Design review: a nanobody against a DUF4911 domain-containing protein

A phenylalanine on a strand, beside a helix bearing two methionines, marked the binding site on the target, a DUF4911 domain-containing protein from Oxalobacteraceae. All structures and effects here came from comparing computer predictions of the interface, and none was measured.

Target sequence: MHAFFHTRSAQSQHRARPPRPRACLMQLTVDSHAVTALRALVMRTCGDAMEFMRVEACDHGARVRVWLCVSRALAVQVMEAVMRALPGAEFGRLTPLAVRGAA

Starting nanobody, numbered sequentially along its chain: QLQLVETGGGLVKPGGSLRLSCVVSGFTDDVFLMAWVRQAPGKELEWVSSILSVLGKTYYEDSVKGRFTISTDNAKNTLYLQMSSLKPEDTAVYYCARSKTFNIRGGFDHWGQGTQVTVSS

The predicted pose of the binder on its target:
Amino acid sequence: MHAFFHTRSAQSQHRARPPRPRACLMQLTVDSHAVTALRALVMRTCGDAMEFMRVEACDHGARVRVWLCVSRALAVQVMEAVMRALPGAEFGRLTPLAVRGAA
Amino acid sequence: QLQLVETGGGLVKPGGSLRLSCVVSGFTDDVFLMAWVRQAPGKELEWVSSILSVLGKTYYEDSVKGRFTISTDNAKNTLYLQMSSLKPEDTAVYYCARSKTFNIRGGFDHWGQGTQVTVSS
Repeated sequence: MHAFFHTRSAQSQHRARPPRPRACLMQLTVDSHAVTALRALVMRTCGDAMEFMRVEACDHGARVRVWLCVSRALAVQVMEAVMRALPGAEFGRLTPLAVRGAA
Repeated sequence: QLQLVETGGGLVKPGGSLRLSCVVSGFTDDVFLMAWVRQAPGKELEWVSSILSVLGKTYYEDSVKGRFTISTDNAKNTLYLQMSSLKPEDTAVYYCARSKTFNIRGGFDHWGQGTQVTVSS
């Protein structure tokens, strides 16, 4: 069963597509028991506006690492929602993505 | 590694003001939450205030709301706590702390050495 966080996001990662201007790659880590709640929270916050989402088990399956490719504004909204609902989640990096093709 | 150094403590009369500073060195690109936590003599640690700079969000314990202001100066890698209307009950060692989690009141994994604030007549 693929994660709710849309397996198309993983496929999108593999294509040589220019990212939208001001897109960010946001990393979060949650305990495995919180993955369903995180997935629901991301869906409610981002809907169709998310470029992609990738999930990966880590720490021998005890935790899940998540990458979201979204606008900076949505990344902020996701962080606010996580703070309210999943305070045990860990921050990771928040990396601005370069505008490819614009060189 | 990440190091936190507090300064600005001292003796002040009730009603006075004081600004604490916390210089952060060894900074990384990771997002994290910064906080002030205090310990009065013979008491447990008490969370005072937190800031998540990337969101521009600040949080305060009820007893300090309206009197204390947490802020950052990213150019100087410094966290501040501006304290006003100080009361004897605010007497404590004040610590600067960092958390990698979204828990605004706990989960701190790095601490400074503390700075003493004494509010007395």

In the starting model, the binder's CDR1 and CDR3 loops made backbone hydrogen bonds to the target's Phe91 strand and the loop before it. CDR2 lay against the target helix carrying Met79 and Met83.

1. F102A shortened the binder's Phe102, a CDR3 residue that touched target Leu28, Met79, Val82, Met83, Pro87, Ala89, Glu90 and Phe91. With this edit applied, predicted binding went up, and the mutant became the best design so far. Alanine touched less but kept the backbone hydrogen bonds to target Pro87 and Ala89. Binder Val31 and Leu52 now reached target Met79, and binder Asp30 met target Gly92, so removing the ring probably let the other loops settle closer.

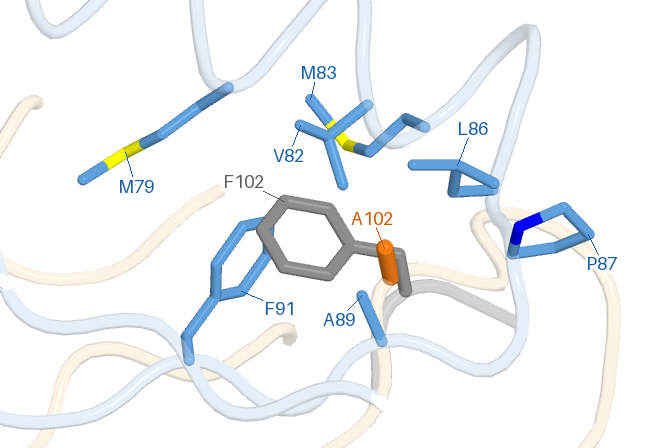
F102A, with the old side chain gray, the new one orange, and target residues including Met79, Met83 and Phe91 blue. These views use one predicted model apiece and draw its polar contacts as dashes; only those that persist from model to model count as bonds in the text.

2. K57R changed the binder's CDR2 lysine that formed a salt bridge with target Glu80. Predicted affinity was similar to that of the best design so far, and lysine stayed. Arginine made the same bridge, suggesting that either positive side chain served, although binder Leu55 lost contact with target Leu94.

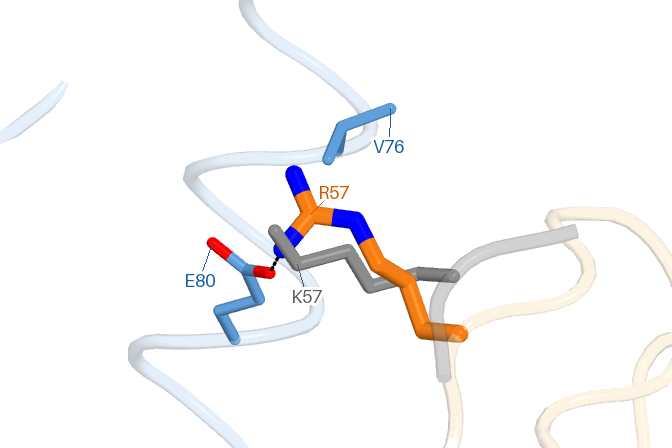
K57R beside target Val76 and Glu80.

3. N103L replaced the binder's Asn103 in CDR3, which rested against target Pro87 and shared a backbone hydrogen bond with it. The edit was predicted to make a far looser binder and was dropped. Leucine kept both interactions, so the contacts did not explain the loss.

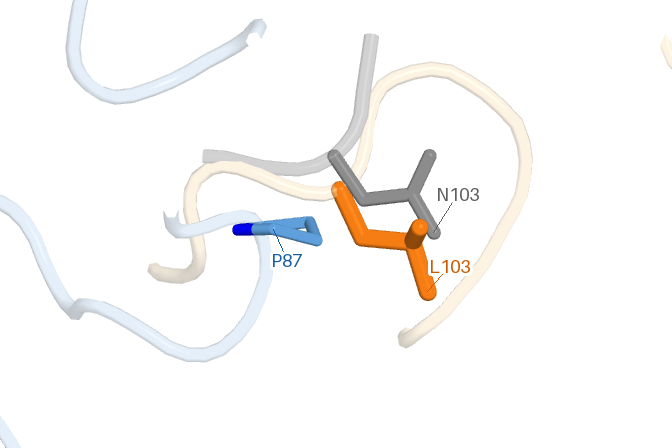
N103L next to target Pro87.

4. L52E put an acid in place of the binder's Leu52, which lay in CDR2 against target Met79 and Phe91. After the edit, the binder showed a large loss in predicted affinity, and leucine stayed. No reliable bound arrangement emerged. Burying a charge against these nonpolar side chains was probably too costly.

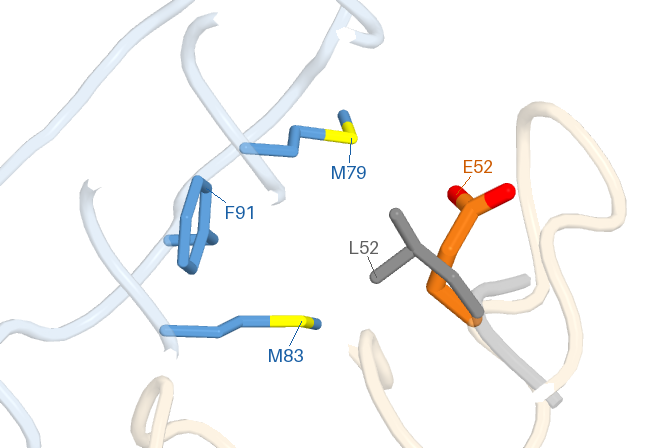
L52E with target Met79, Met83 and Phe91.

5. A102K lengthened the binder's Ala102, which sat among target Val82, Met83, Pro87 and Phe91. Computed binding came out far weaker than for the best design so far. Lysine only grazed target Met83 and Pro87, and the backbone hydrogen bonds from binder positions 102 and 103 vanished. Binder Leu52 and Tyr59 also lost contacts. A long, charged side chain apparently pushed CDR3 out of place.

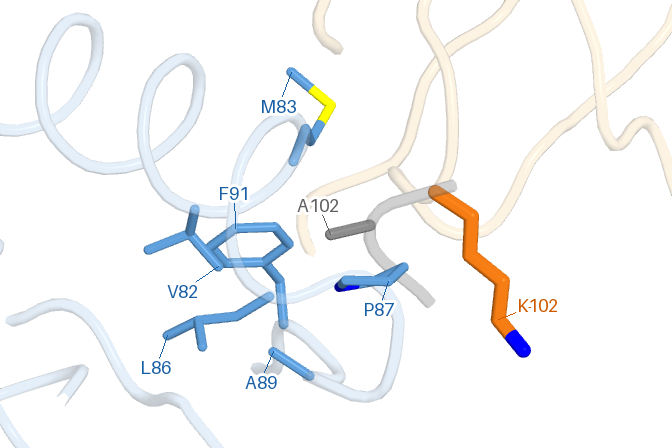
A102K among target Val82, Met83, Pro87 and Phe91.

6. D29N+A102M altered the binder's Asp29, salt-bridged from CDR1 to target Arg93, and its Ala102 beside target Met83 and Phe91. The pair weakened predicted binding and was set aside. Neutral asparagine hardly reached Arg93, while methionine kept the backbone bonds and extended to target Leu28. The lost charge pair, the added bulk or both could have been responsible.

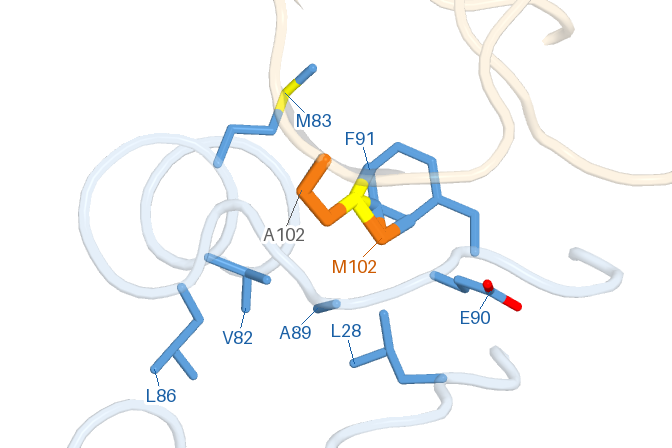
A102M with target Leu28, Val82, Met83 and Phe91.

7. N103V returned to the binder asparagine that bonded to the backbone of target Pro87. When it was applied, predicted binding went down sharply. Valine still touched Pro87, but neither it nor binder Ala102 hydrogen-bonded to that residue. Branching near the backbone may have distorted the loop, though leucine's result suggested a broader cost for nonpolar side chains here.

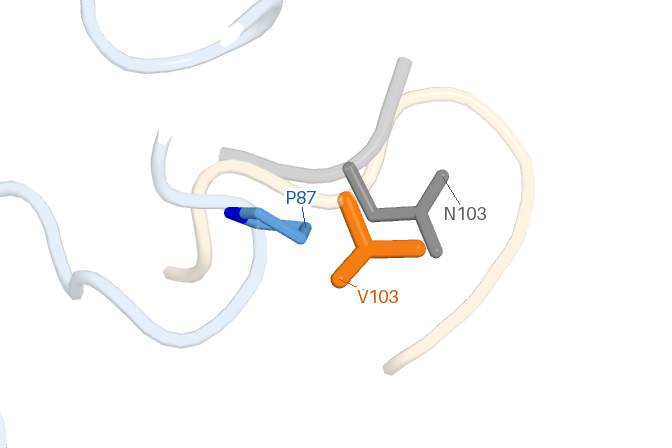
N103V beside target Pro87.

8. A102I placed a branched side chain at binder position 102, where alanine touched target Val82, Met83, Pro87 and Phe91. Computed affinity was far lower than for the best design so far. The binder could not be placed with confidence. Isoleucine is nonpolar like its surroundings, so size or shape was the likelier problem.

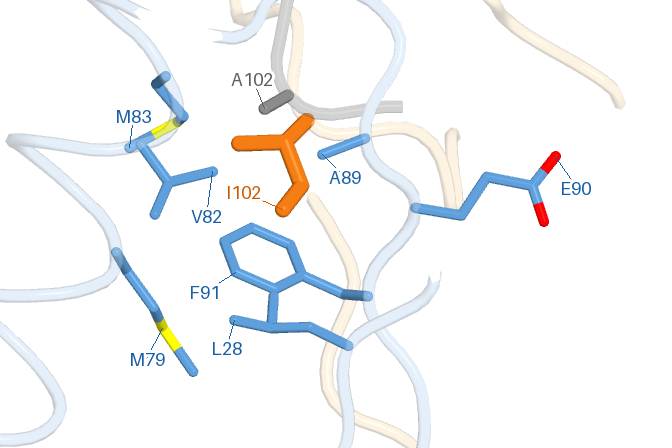
A102I with target Met79, Val82, Met83 and Phe91.

9. T101V swapped a hydroxyl for a methyl on the binder's Thr101, a CDR3 residue that skimmed the target from Pro87 to Phe91. The prediction was a looser binder, and threonine stayed. Valine's contacts were equally faint. Binder Lys100 gained a salt bridge to target Glu90, but binder Asn103 lost its backbone bond to Pro87. The hydroxyl may have helped hold the loop's shape.

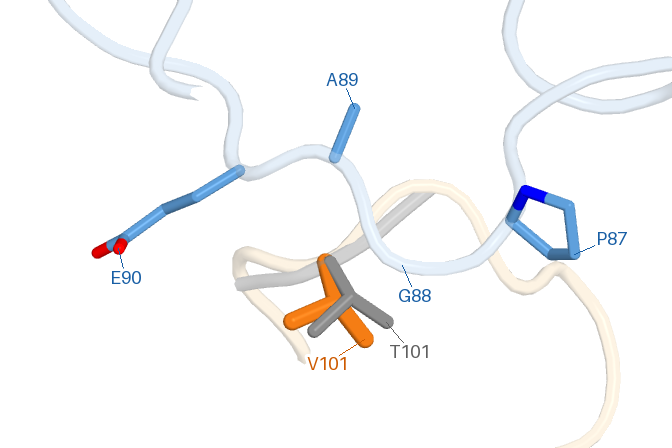
T101V alongside target Pro87, Gly88, Ala89 and Glu90.

10. A102Y+I104L changed the binder's Ala102 and Ile104, two CDR3 residues that both touched target Met83. The mutant showed a large loss in modelled affinity and was discarded. It gave no dependable structure of the complex. Crowding by tyrosine would fit the earlier results at 102, but the two edits were not separated.

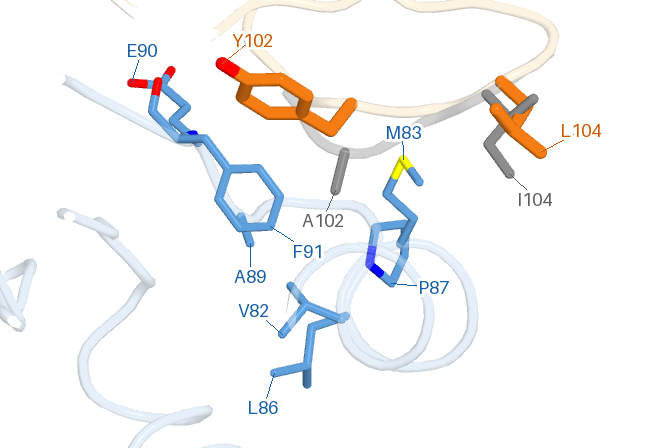
A102Y+I104L near target Val82, Met83, Pro87 and Phe91.

11. V31W+Y59P edited the binder's CDR1 and CDR2. Its Val31 touched target Met79, Phe91 and Leu94 and bonded to the backbone of Gly92, while its Tyr59 leaned on target Met83. With both edits, predicted binding came out far weaker, and neither was kept. The binder's placement was uncertain. Tryptophan may have been too large, or proline may have disrupted the binder's backbone.

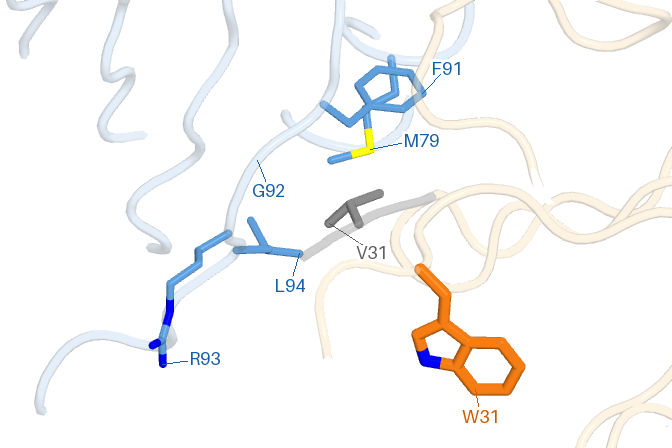
V31W laid onto the earlier design's pose, with target Met79, Phe91, Gly92 and Leu94.

12. L55V trimmed the binder's Leu55, which reached from CDR2 to target Arg72, Val76, Met79 and Leu94. The edit strengthened predicted binding and joined F102A in the best design so far. Valine retained only the Val76 and Met79 contacts. The shorter side chain perhaps fitted the helix more comfortably, although no new contact accounted for the gain.

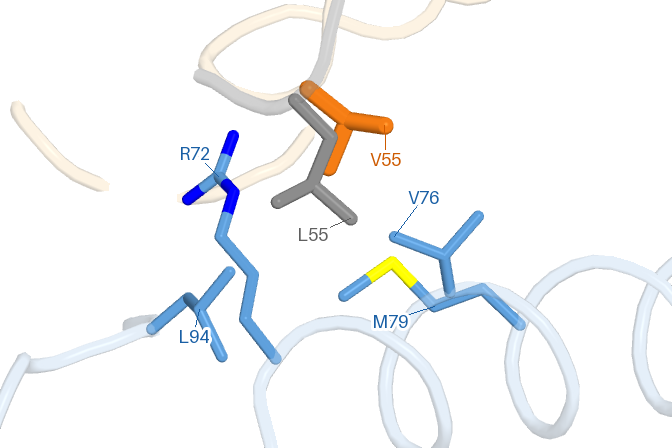
L55V with target Arg72, Val76, Met79 and Leu94.

13. V55F+N103R replaced the binder's Val55, on target Val76 and Met79, and its Asn103, bonded to target Pro87. With the pair applied, predicted binding went down, and the mutant was dropped. Phenylalanine added target Arg72, Ala75 and Leu94. Arginine kept the backbone bond and lay against Pro87, while binder Thr101 lost a hydrogen bond to that proline. Bulk at 55 was a plausible cause, given valine's advantage over leucine.

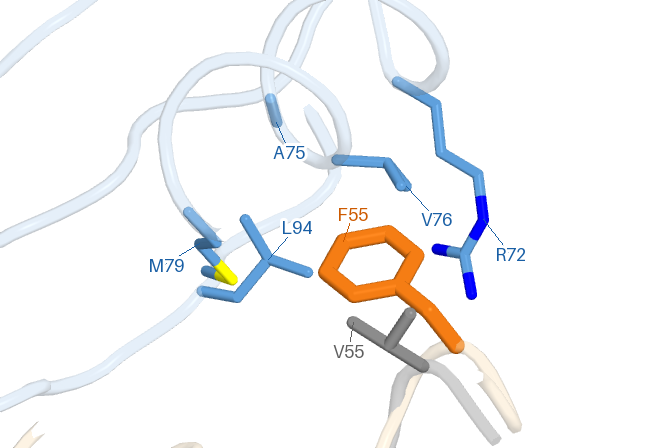
V55F with target Arg72, Ala75, Val76, Met79 and Leu94.

14. V54Y+K57S changed two binder CDR2 residues: Val54, whose backbone hydrogen-bonded to target Arg72, and Lys57, salt-bridged to target Glu80. Expected affinity was lower than for the best design so far. Tyrosine met target Leu94 without the Arg72 bond, and serine offered Glu80 only a hydrogen bond. Binder Thr101 again lost its bond to target Pro87. These polar losses may together have outweighed the new packing.

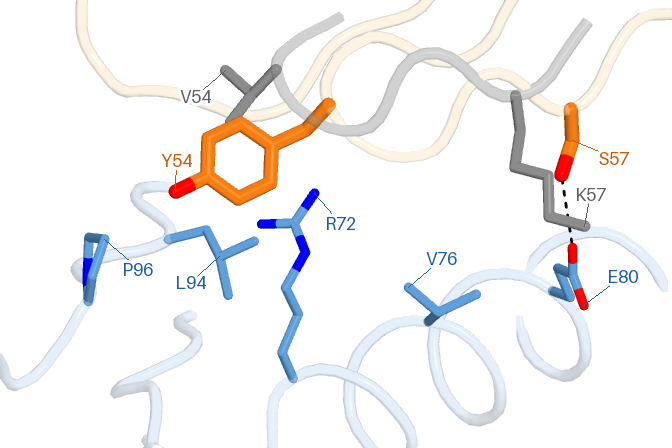
V54Y+K57S near target Arg72, Glu80 and Leu94.

15. V54I+A102F enlarged the binder's Val54, bonded to target Arg72, and restored the original ring in place of its Ala102, beside target Met83 and Phe91. This made a far looser binder in the prediction, and both edits were dropped. Isoleucine traded Arg72 for target Met79 and Leu94, and phenylalanine regained its broad contacts. Binder Leu33 shifted from target Met83 to Phe91, and binder Thr101 lost its hydrogen bond. The first mutant pointed to the ring as a likely contributor, but isoleucine's share was unknown.

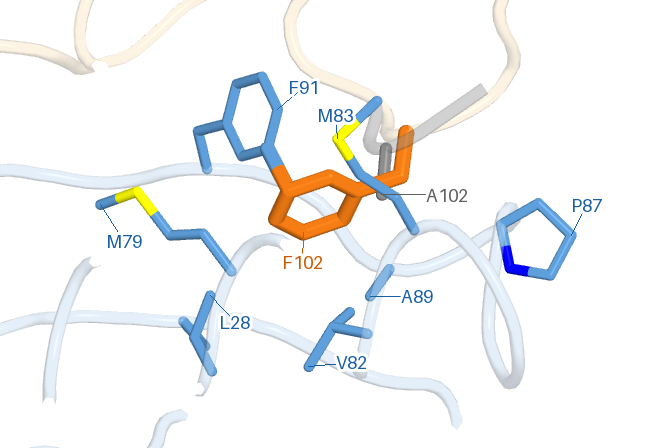
A102F among target Leu28, Met79, Met83 and Phe91.

16. L33R+Y59K put positive charges at the binder's Leu33 in CDR1 and Tyr59 in CDR2, both in contact with target Met83. Afterwards the binder showed a large loss in computed affinity relative to the best design so far. No trustworthy complex was obtained. Surrounding methionine with charges probably spoiled its nonpolar cover.

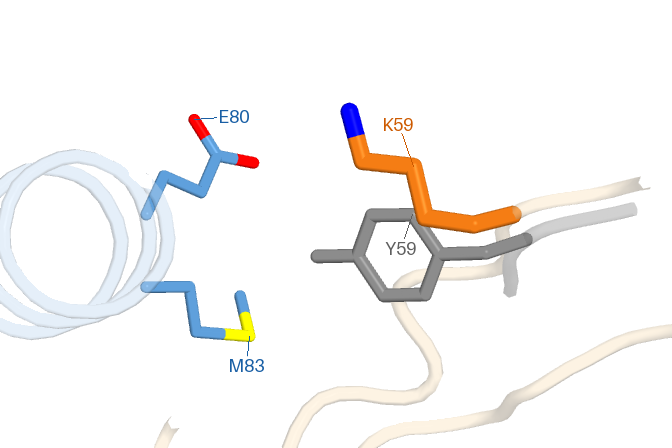
Y59K beside target Glu80 and Met83.

17. N103R+I104L changed the binder's Asn103, bonded to target Pro87, and its Ile104, resting on target Met83. Predicted binding came out stronger, and both edits were carried forward. Arginine kept the backbone bond and added packing against Pro87, while leucine stayed on Met83. Binder Tyr59 gained a hydrogen bond to target Glu80, and binder Ala102 lost touch with target Val82. The interface may have settled differently, but neither edit was tested alone.

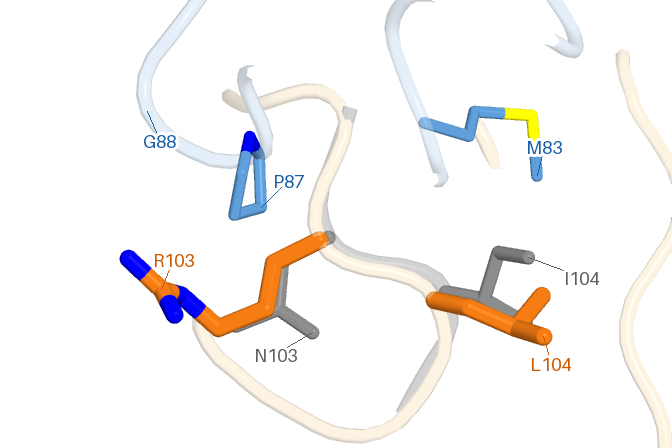
N103R+I104L with target Met83, Pro87 and Gly88.

18. V31I added a carbon to the binder's Val31, which touched target Met79 and Phe91 and bonded to the backbone of Gly92. It weakened predicted binding, so valine stayed. Isoleucine kept those interactions and also reached target Arg93 and Leu94. Binder Ala102 regained target Val82, while binder Thr101 left target Gly88. The extra bulk may have shifted the binder along the strand.

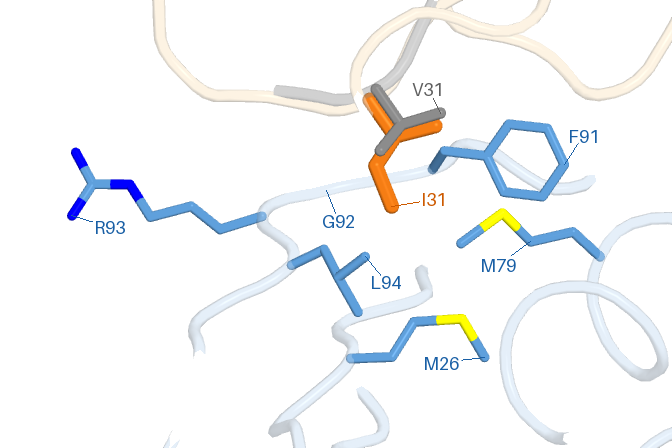
V31I with target Met79, Phe91, Arg93 and Leu94.

The best design overall was mutant 17, carrying L55V+F102A+N103R+I104L. It was predicted to bind far better than the starting nanobody, and its interface was modelled with confidence.

Final sequence: QLQLVETGGGLVKPGGSLRLSCVVSGFTDDVFLMAWVRQAPGKELEWVSSILSVVGKTYYEDSVKGRFTISTDNAKNTLYLQMSSLKPEDTAVYYCARSKTARLRGGFDHWGQGTQVTVSS

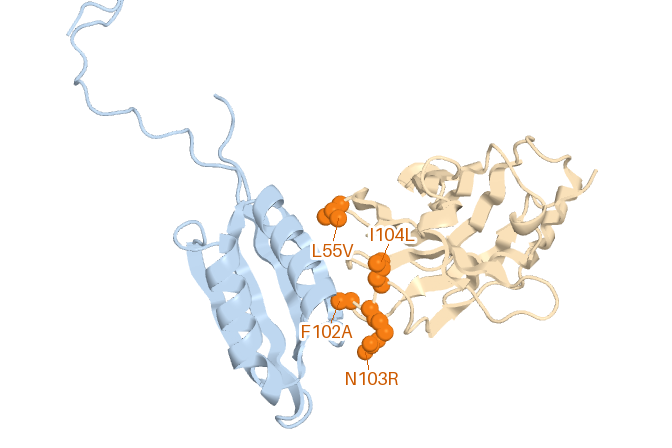
The whole final complex, with the target pale blue, the binder pale orange and the side chains that differ from the start as orange spheres.

The predictions favored close backbone pairing with this target: binder position 31 with target Gly92, and binder positions 102 and 103 with the target loop around Pro87. They preferred compact side chains, namely alanine at 102 and valine at 31 and 55, even where larger ones touched more of the target. Nonpolar cover for target Met79, Met83 and Phe91 also came from binder leucines at 33, 52 and 104 and tyrosine at 59.

Around that core, the favored binder had threonine at 101 and arginine at 103, the latter alongside Leu104. Lysine or arginine at 57 suited target Glu80, and aspartate at 29 paired with target Arg93, though its contribution was never isolated. The changes to avoid in the binder, by these predictions, were bulk at 102 or 31, charges facing the methionine and phenylalanine patch, and aliphatic replacements at 101 or 103.